# Designing a minibinder against acetolactate synthase

The target is acetolactate synthase from Gammaproteobacteria, possibly a single domain of it: MTNNKHNETPVAHLSLICTSNSILLERLLQIVRYRGFQVLNMSSNDLDNGDTEVNFLVKGQAKLTTLKKSLETLIDVQQCYLTDDKAKLATLLEMGFSSMNNPFIGNSAQQQAVG

The starting design is an 81-residue minibinder: SDDYYAEPSKEEFENKNGKKYTRFSIKLSKKDKDEPSALEGLLEFNVKPDGGLTFDSAIELFKYAFGLSDEEFEKMLEKNQ

Predicted structure:
């Protein structure tokens, strides 16, 4: 048996479908941080139907089920799915959420340089 | 932190239904690495043209998500710290 699990902090993916509003993302982030999780990656996608799809890649030693329940308690959260599938997480950690089926795949982009 | 830099960007694209969207991306990269690492942080927001999220509000969300003060974020934009 190797070192204890504290040196290998667990990572999880949370996928949410939410009712859109001006404070949605701030409220979600407040809960994630308040429950002791570090955000590694986040995406937010406005959908054509007026909802917002939110994805989190989070890391922390706290209970993921507590985080999931806290998010589900929000009136604006319609669905919240939690996965810790290691193969899927490895892909997300390497490539981010742009590796998923993304309805926002574009052919060209104009980058705004900051520097 | 002086070990990281932030790479905000903005691009426009169309979804599969032909609707135009704006993508705000903010990547936090470690300066002492030869290769980028998504493990350090990336936020991406795909916003409808009449959506409420702006580039400024995306920056505020990024600072909040990573616990950064205004001063820390401004220093992260400077690649030669």
């Amino acid at each position: 048996m190797t070192n204890n699990k504290h040196n290998e902090t667990p990572v999880a993916h949370l996928s949410l479908i939410c009712t859109s509003n001006s404070i949605l993302l701030e409220r979600l982030l407040q809960i994630v941080r308040y429950r002791g999780f570090q955000v590694l990656n986040m995406s937010s996608n406005d959908l054509d139907n007026g909802d917002t799809e939110v994805n989190f890649l989070v890391k922390g030693q706290a209970k993921l089920t507590t985080l999931k329940k806290s998010l589900e308690t929000l009136i604006d959260v319609q669905q919240c799915y939690l996965t810790d599938d290691k193969a899927k997480l490895a892909t997300l950690l390497e490539m981010g959420f742009s590796s998923m089926n993304n309805p926002f795949i574009g052919n060209s982009a104009q980058q705004q340089a900051v520097g | 932190s002086d070990d990281y830099y932030a790479e905000p960007s903005k691009e426009e694209f169309e979804n599969k239904n032909g609707k135009k969207y704006t993508r705000f991306s903010i990547k936090l990269s470690k300066k002492d690495k030869d290769e980028p690492s998504a493990l350090e942080g990336l936020l991406e927001f795909n916003v409808k043209p009449d959506g409420g999220l702006t580039f400024d509000s995306a920056i505020e969300l990024f600072k909040y998500a990573f616990g950064l003060s205004d001063e820390e974020f401004e220093k992260m934009l400077e690649k030669n710290q």

The site has two parts. The target strand from V39 to L47, followed by loop residue D48, pairs with the binder's third strand. Beside it, a target helix presents L25, E26, L29, Q30 and R33 to the binder's first helix.

All structures and binding effects here are computed rather than measured. Each variant is built on the best design so far, the incumbent, and compared with it. Substitutions always refer to the binder.

## The helix contact and the strand edge

L61F, in the binder's first helix, comes out far behind in the prediction. The leucine rests against target L25, E26 and L29, whereas the variant has no reliable pose. A rigid aromatic ring probably fits this spot poorly.

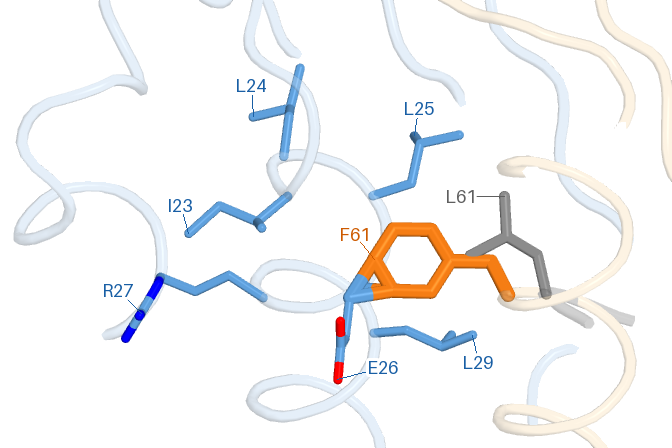
L61F near target L25, E26 and L29, with the old side chain gray, the new one orange and target residues blue. Only one of the repeated predictions is pictured each time, with dashes for its possible hydrogen bonds; the description keeps to bonds found in a majority of the models.

N46L, on the third strand, brings a large predicted loss. The asparagine pairs its backbone with target S44 and D46 and hydrogen-bonds to target N45. With leucine the binder cannot be placed confidently, perhaps because this polar stretch suits a side chain that can hydrogen-bond.

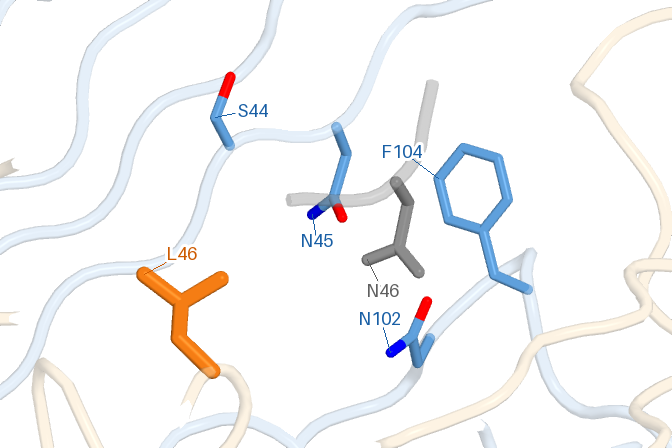
N46L laid onto the earlier pose, near target S44, N45 and F104.

N15R, on the first strand, comes out ahead in the prediction and becomes the incumbent. The asparagine hydrogen-bonds to target D48 and touches target F104; in a shifted pose, arginine bonds to target N45 and the backbone of target D46. Its long reach and multiple hydrogen-bond donors may outweigh the contacts lost at binder Y21, F45 and N46.

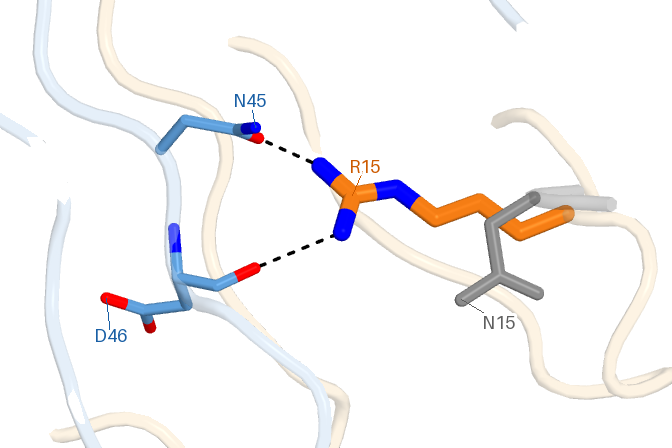
N15R near target N45 and D46, with the old binder laid onto the new pose.

Y5L, also on the first strand, leaves the prediction about level and is not kept. Neither side chain makes a lasting contact with the target.

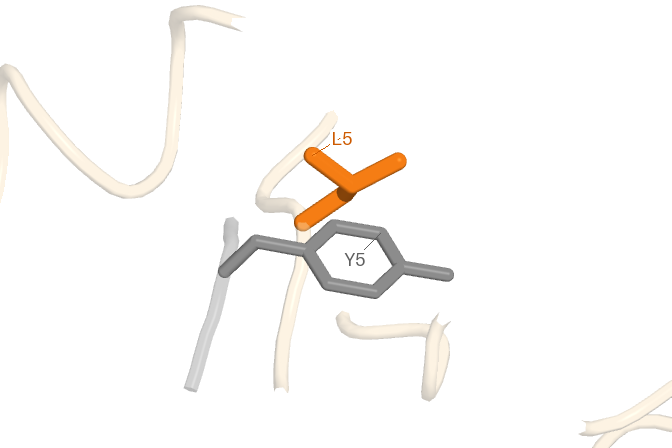
Y5L, with no target residue close enough to draw.

## Along the paired strands

L42F/E44K/L53D/F66W falls far behind in the prediction. In the incumbent, binder L42 and E44 pair with the target strand, while loop residue L53 grazes target L25 and helix residue F66 grazes target V39 and L40. No dependable pose remains, and the loss cannot be assigned to any one substitution.

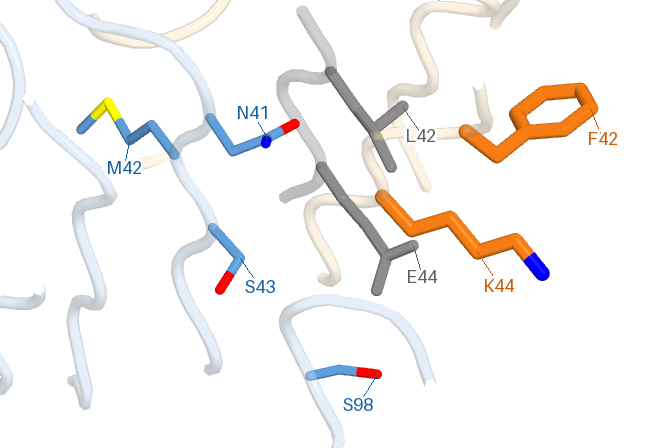
E44K and L42F laid onto the earlier pose, near target N41, M42 and S43.

N17D/L43F/F45R gives a large predicted loss. Binder N17, in a loop, hydrogen-bonds to target D48, which an aspartate could repel. Binder L43 and F45 lie against target M42, with F45 also meeting target L25, so arginine would put charge on a hydrophobic patch. Both explanations are tentative, since the variant's pose is uncertain.

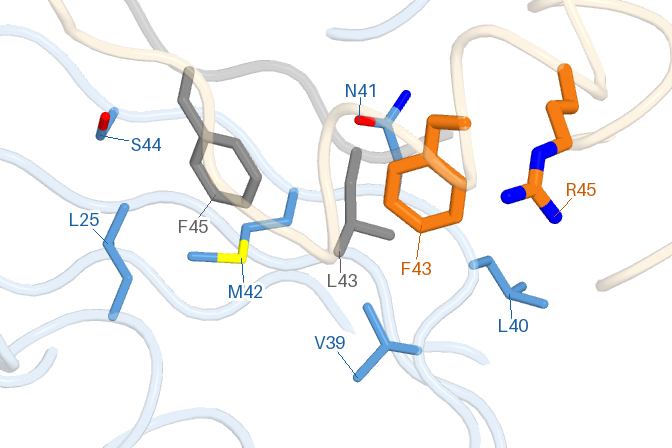
L43F and F45R near target L25, V39 and M42.

With L39F, on the third strand, the prediction is essentially unchanged and the incumbent stays. The pose shifts, and the ring keeps leucine's contact with target L93 while adding target L40. Extra contact alone does not guarantee a gain.

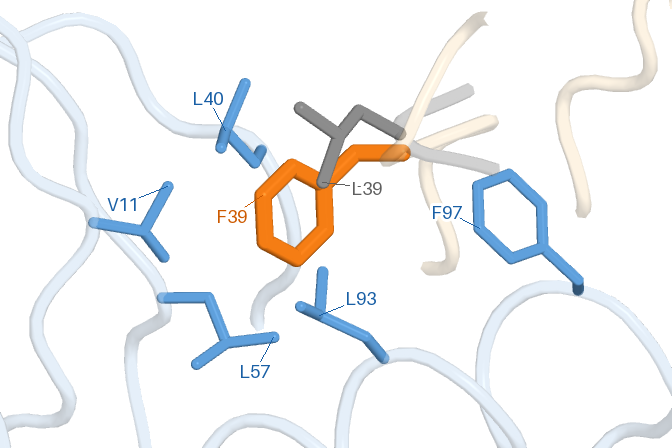
L39F near target L40, L93 and F97.

V47R, further along that strand, comes out behind in the prediction. Both side chains only brush target D46, but binder F45 loses its contact with target M42, so the cost may be indirect.

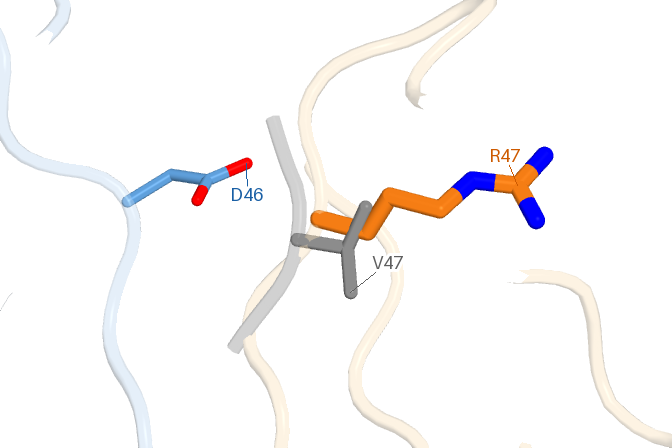
V47R beside target D46.

R15T/E40R/L61G/F66Y produces a large predicted loss. Threonine is probably too short for the bonds that binder R15 makes to target N45 and D46, and glycine removes the side chain lying on the target helix. Binder E40 and F66 have only marginal contacts to lose. With no trustworthy pose and several changes at once, the cause stays open.

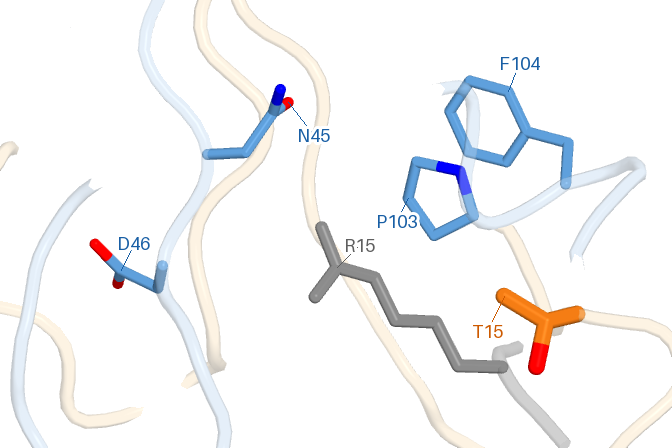
R15T near target N45, D46 and F104.

P8V/L42N/L43W yields a predicted gain, and all three are carried forward. Where binder L43 touches only target M42, tryptophan spreads over target V39 through M42 and hydrogen-bonds to the backbone of target L40. Binder N46 regains its bond to target N45, although binder positions 42 and 44 stop pairing with target M42. Binder position 8, on the first strand, makes no steady contact either way. The broader packing is a plausible contributor, but it is not tested alone.

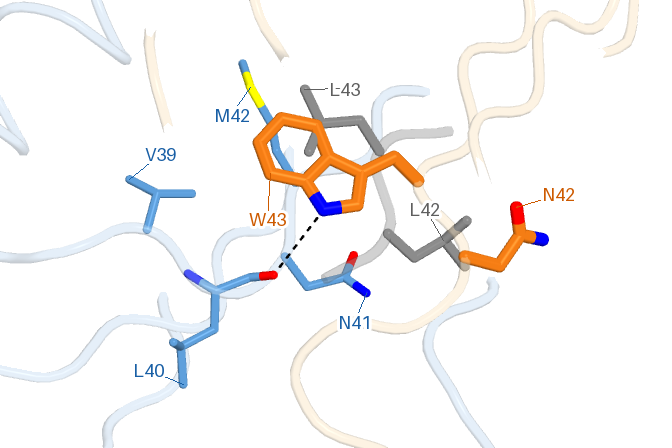
L43W and L42N near target V39, L40, N41 and M42.

Y21F/K48R/L53A lands far behind in the prediction. On the binder's second strand, losing the tyrosine hydroxyl trades a hydrogen bond to target D48 for packing against target D46. Arginine at binder loop position 48 keeps lysine's contacts with target D46, while alanine scarcely reaches target L25, which binder L53 covers. Binder W43 also loses target N41, though binder E44 pairs with target M42 again. Reduced packing may contribute, but the effects are entangled.

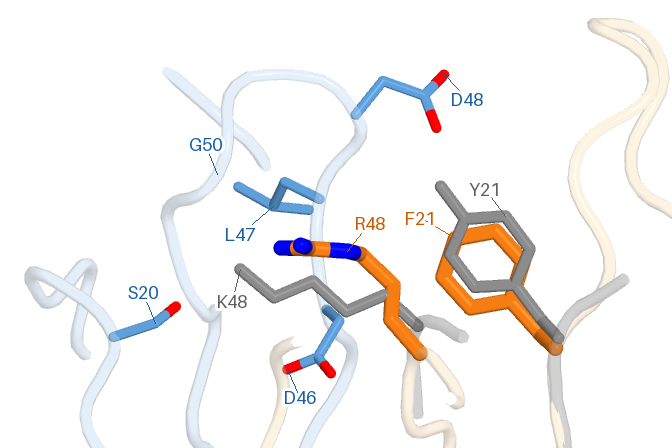
K48R and Y21F near target D46, L47 and D48.

E40L/N42Q/W43M/E44T, all on the third strand, comes out ahead in the prediction and becomes the incumbent. In a shifted pose, binder Q42 pairs backbone to backbone with target L40 and M42, and binder T44 adds pairing with target M42 to that with S44. Methionine gives up tryptophan's spread along the strand to bridge target L29 and M42, while binder L40 only skims target L40. Binder L39, F45 and L53 each lose some packing. Fuller strand pairing, perhaps helped by threonine's preference for strands, may explain the group's gain.

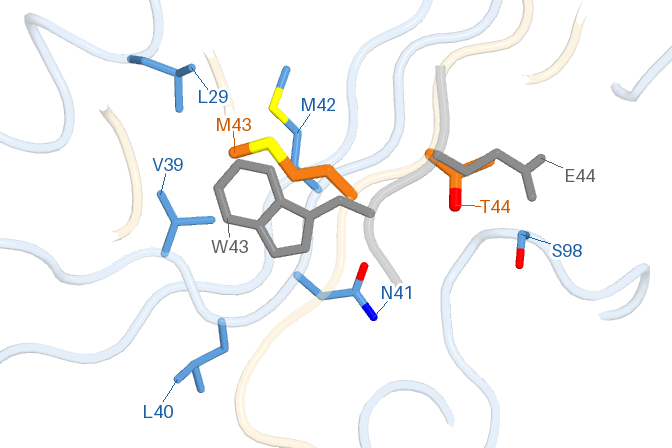
E44T and W43M near target L29, N41 and M42.

## The polar end of the site and the helix face

Y21F/R23K/F45Y/N46Y shows a large predicted loss. The pose shifts, binder position 21 again loses its bond to target D48, and binder position 23 has no steady contact. Binder Y45 keeps target L25 and adds M42, but brings a hydroxyl toward that hydrophobic surface. Binder Y46 retains the backbone pairing but not the hydrogen bond to target N45. As with N46L, replacing the asparagine may be costly.

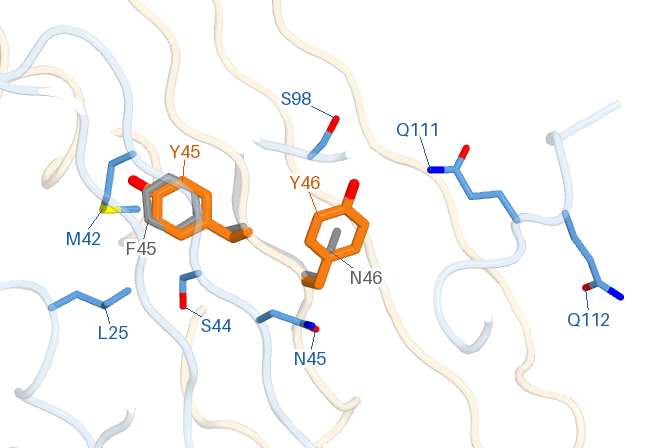
N46Y and F45Y near target L25, M42 and N45.

Y21F alone is about even in the prediction and is not adopted. The pose shifts, and packing on target D46 replaces the bond to target D48. That bond appears dispensable, which points toward the accompanying substitutions in both earlier variants containing Y21F.

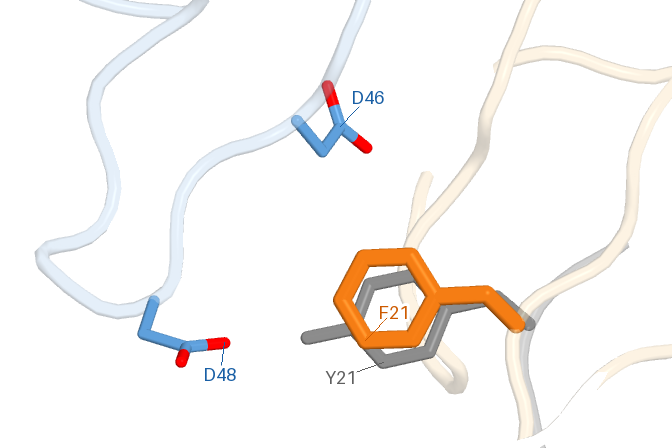
Y21F near target D46 and D48.

For R23K/V47A/K48Q/L61V, the predicted loss is large. Binder positions 23, 47 and 48 show no change in contacts, and binder Y21 gains packing on target D46 as the pose moves. Valine at binder position 61 keeps target L25 but exchanges E26 and L29 for M42. The shorter side chain may cover the target helix less well, consistent with the sensitivity seen in L61F.

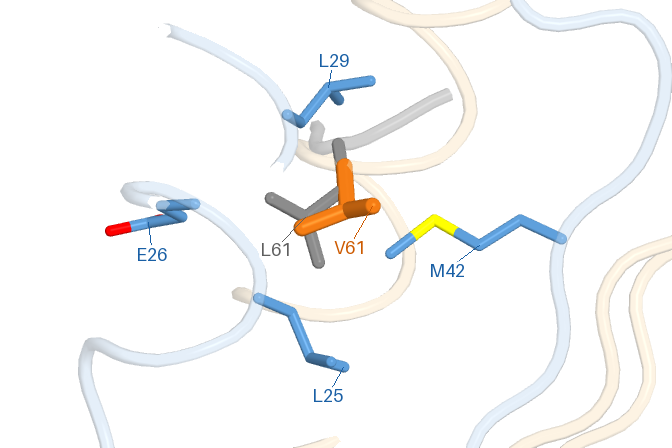
L61V near target L25, E26, L29 and M42.

R23E, on the second strand, makes little predicted difference, so the incumbent stands. Neither residue holds a steady target contact. The pose shifts, binder Y21 gains contact with target D46, and binder N46 loses its hydrogen bond to target N45. That bond alone is therefore unlikely to explain the preference for asparagine.

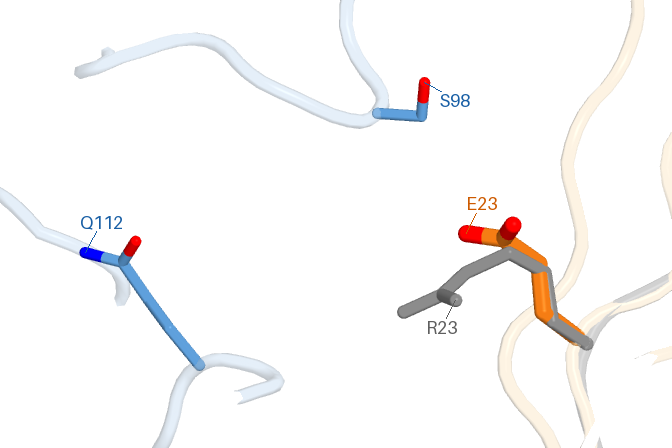
R23E near target S98 and Q112.

F45A/Y64Q/A65E comes out far behind in the prediction. In a shifted pose, alanine loses the phenylalanine's contact with target L25. On the binder's helix, tyrosine lies across target L29, Q30 and R33, whereas glutamine merely grazes R33. Binder E65 gains a salt bridge to target R33 and contact with target V39, apparently too little to offset the missing aromatic rings.

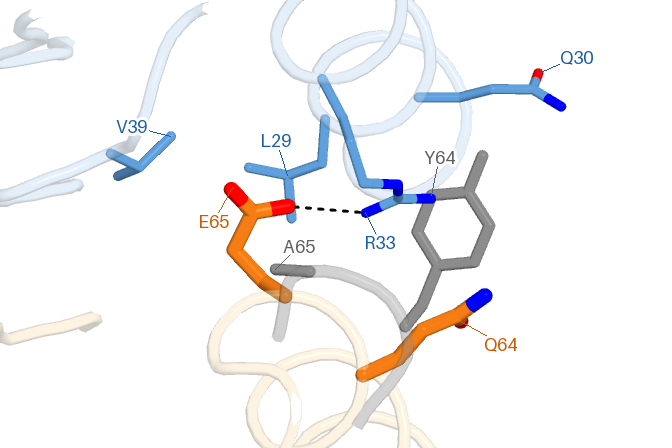
A65E and Y64Q near target L29, Q30, R33 and V39.

## The interface as a whole

The best design carries P8V/N15R/E40L/L42Q/L43M/E44T and comes out far ahead of the start in the prediction, with a confidently modelled interface.

Its sequence is: SDDYYAEVSKEEFERKNGKKYTRFSIKLSKKDKDEPSALLGQMTFNVKPDGGLTFDSAIELFKYAFGLSDEEFEKMLEKNQ

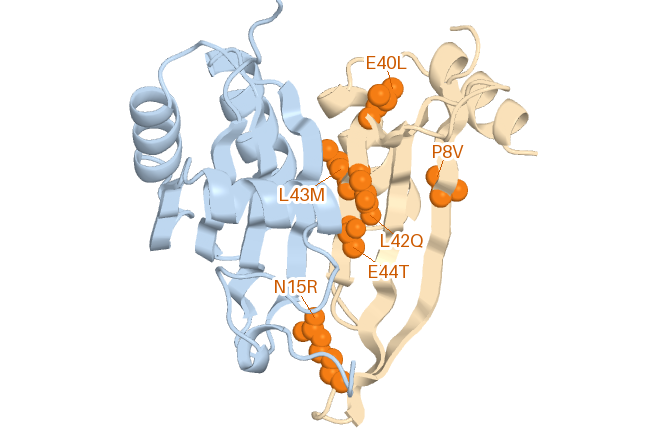
The final complex, with the target pale blue, the binder pale orange and side chains that differ from the start as orange spheres.

The predictions favor a binder strand that pairs with the target backbone from L40 to D46, here through binder Q42, T44 and N46. Next to it they favor hydrophobic cover for target L25, L29 and M42: leucine at binder position 61, a sizeable nonpolar residue such as methionine at 43, and probably the aromatic rings of binder F45 and Y64. Of these hydrophobic positions, only 61 is tested alone.

At the polar end, the predictions favor arginine at binder position 15, which in the final model reaches target N45, D46 and Q111 and forms a salt bridge with target D48, together with asparagine at binder position 46. Binder positions 5, 21, 23 and 39 tolerate the single substitutions tried. The predictions argue against L61F, N46L and V47R and, less certainly, against shrinking the binder's hydrophobic side chains at 45, 53, 61 and 64 or placing charge against target L25.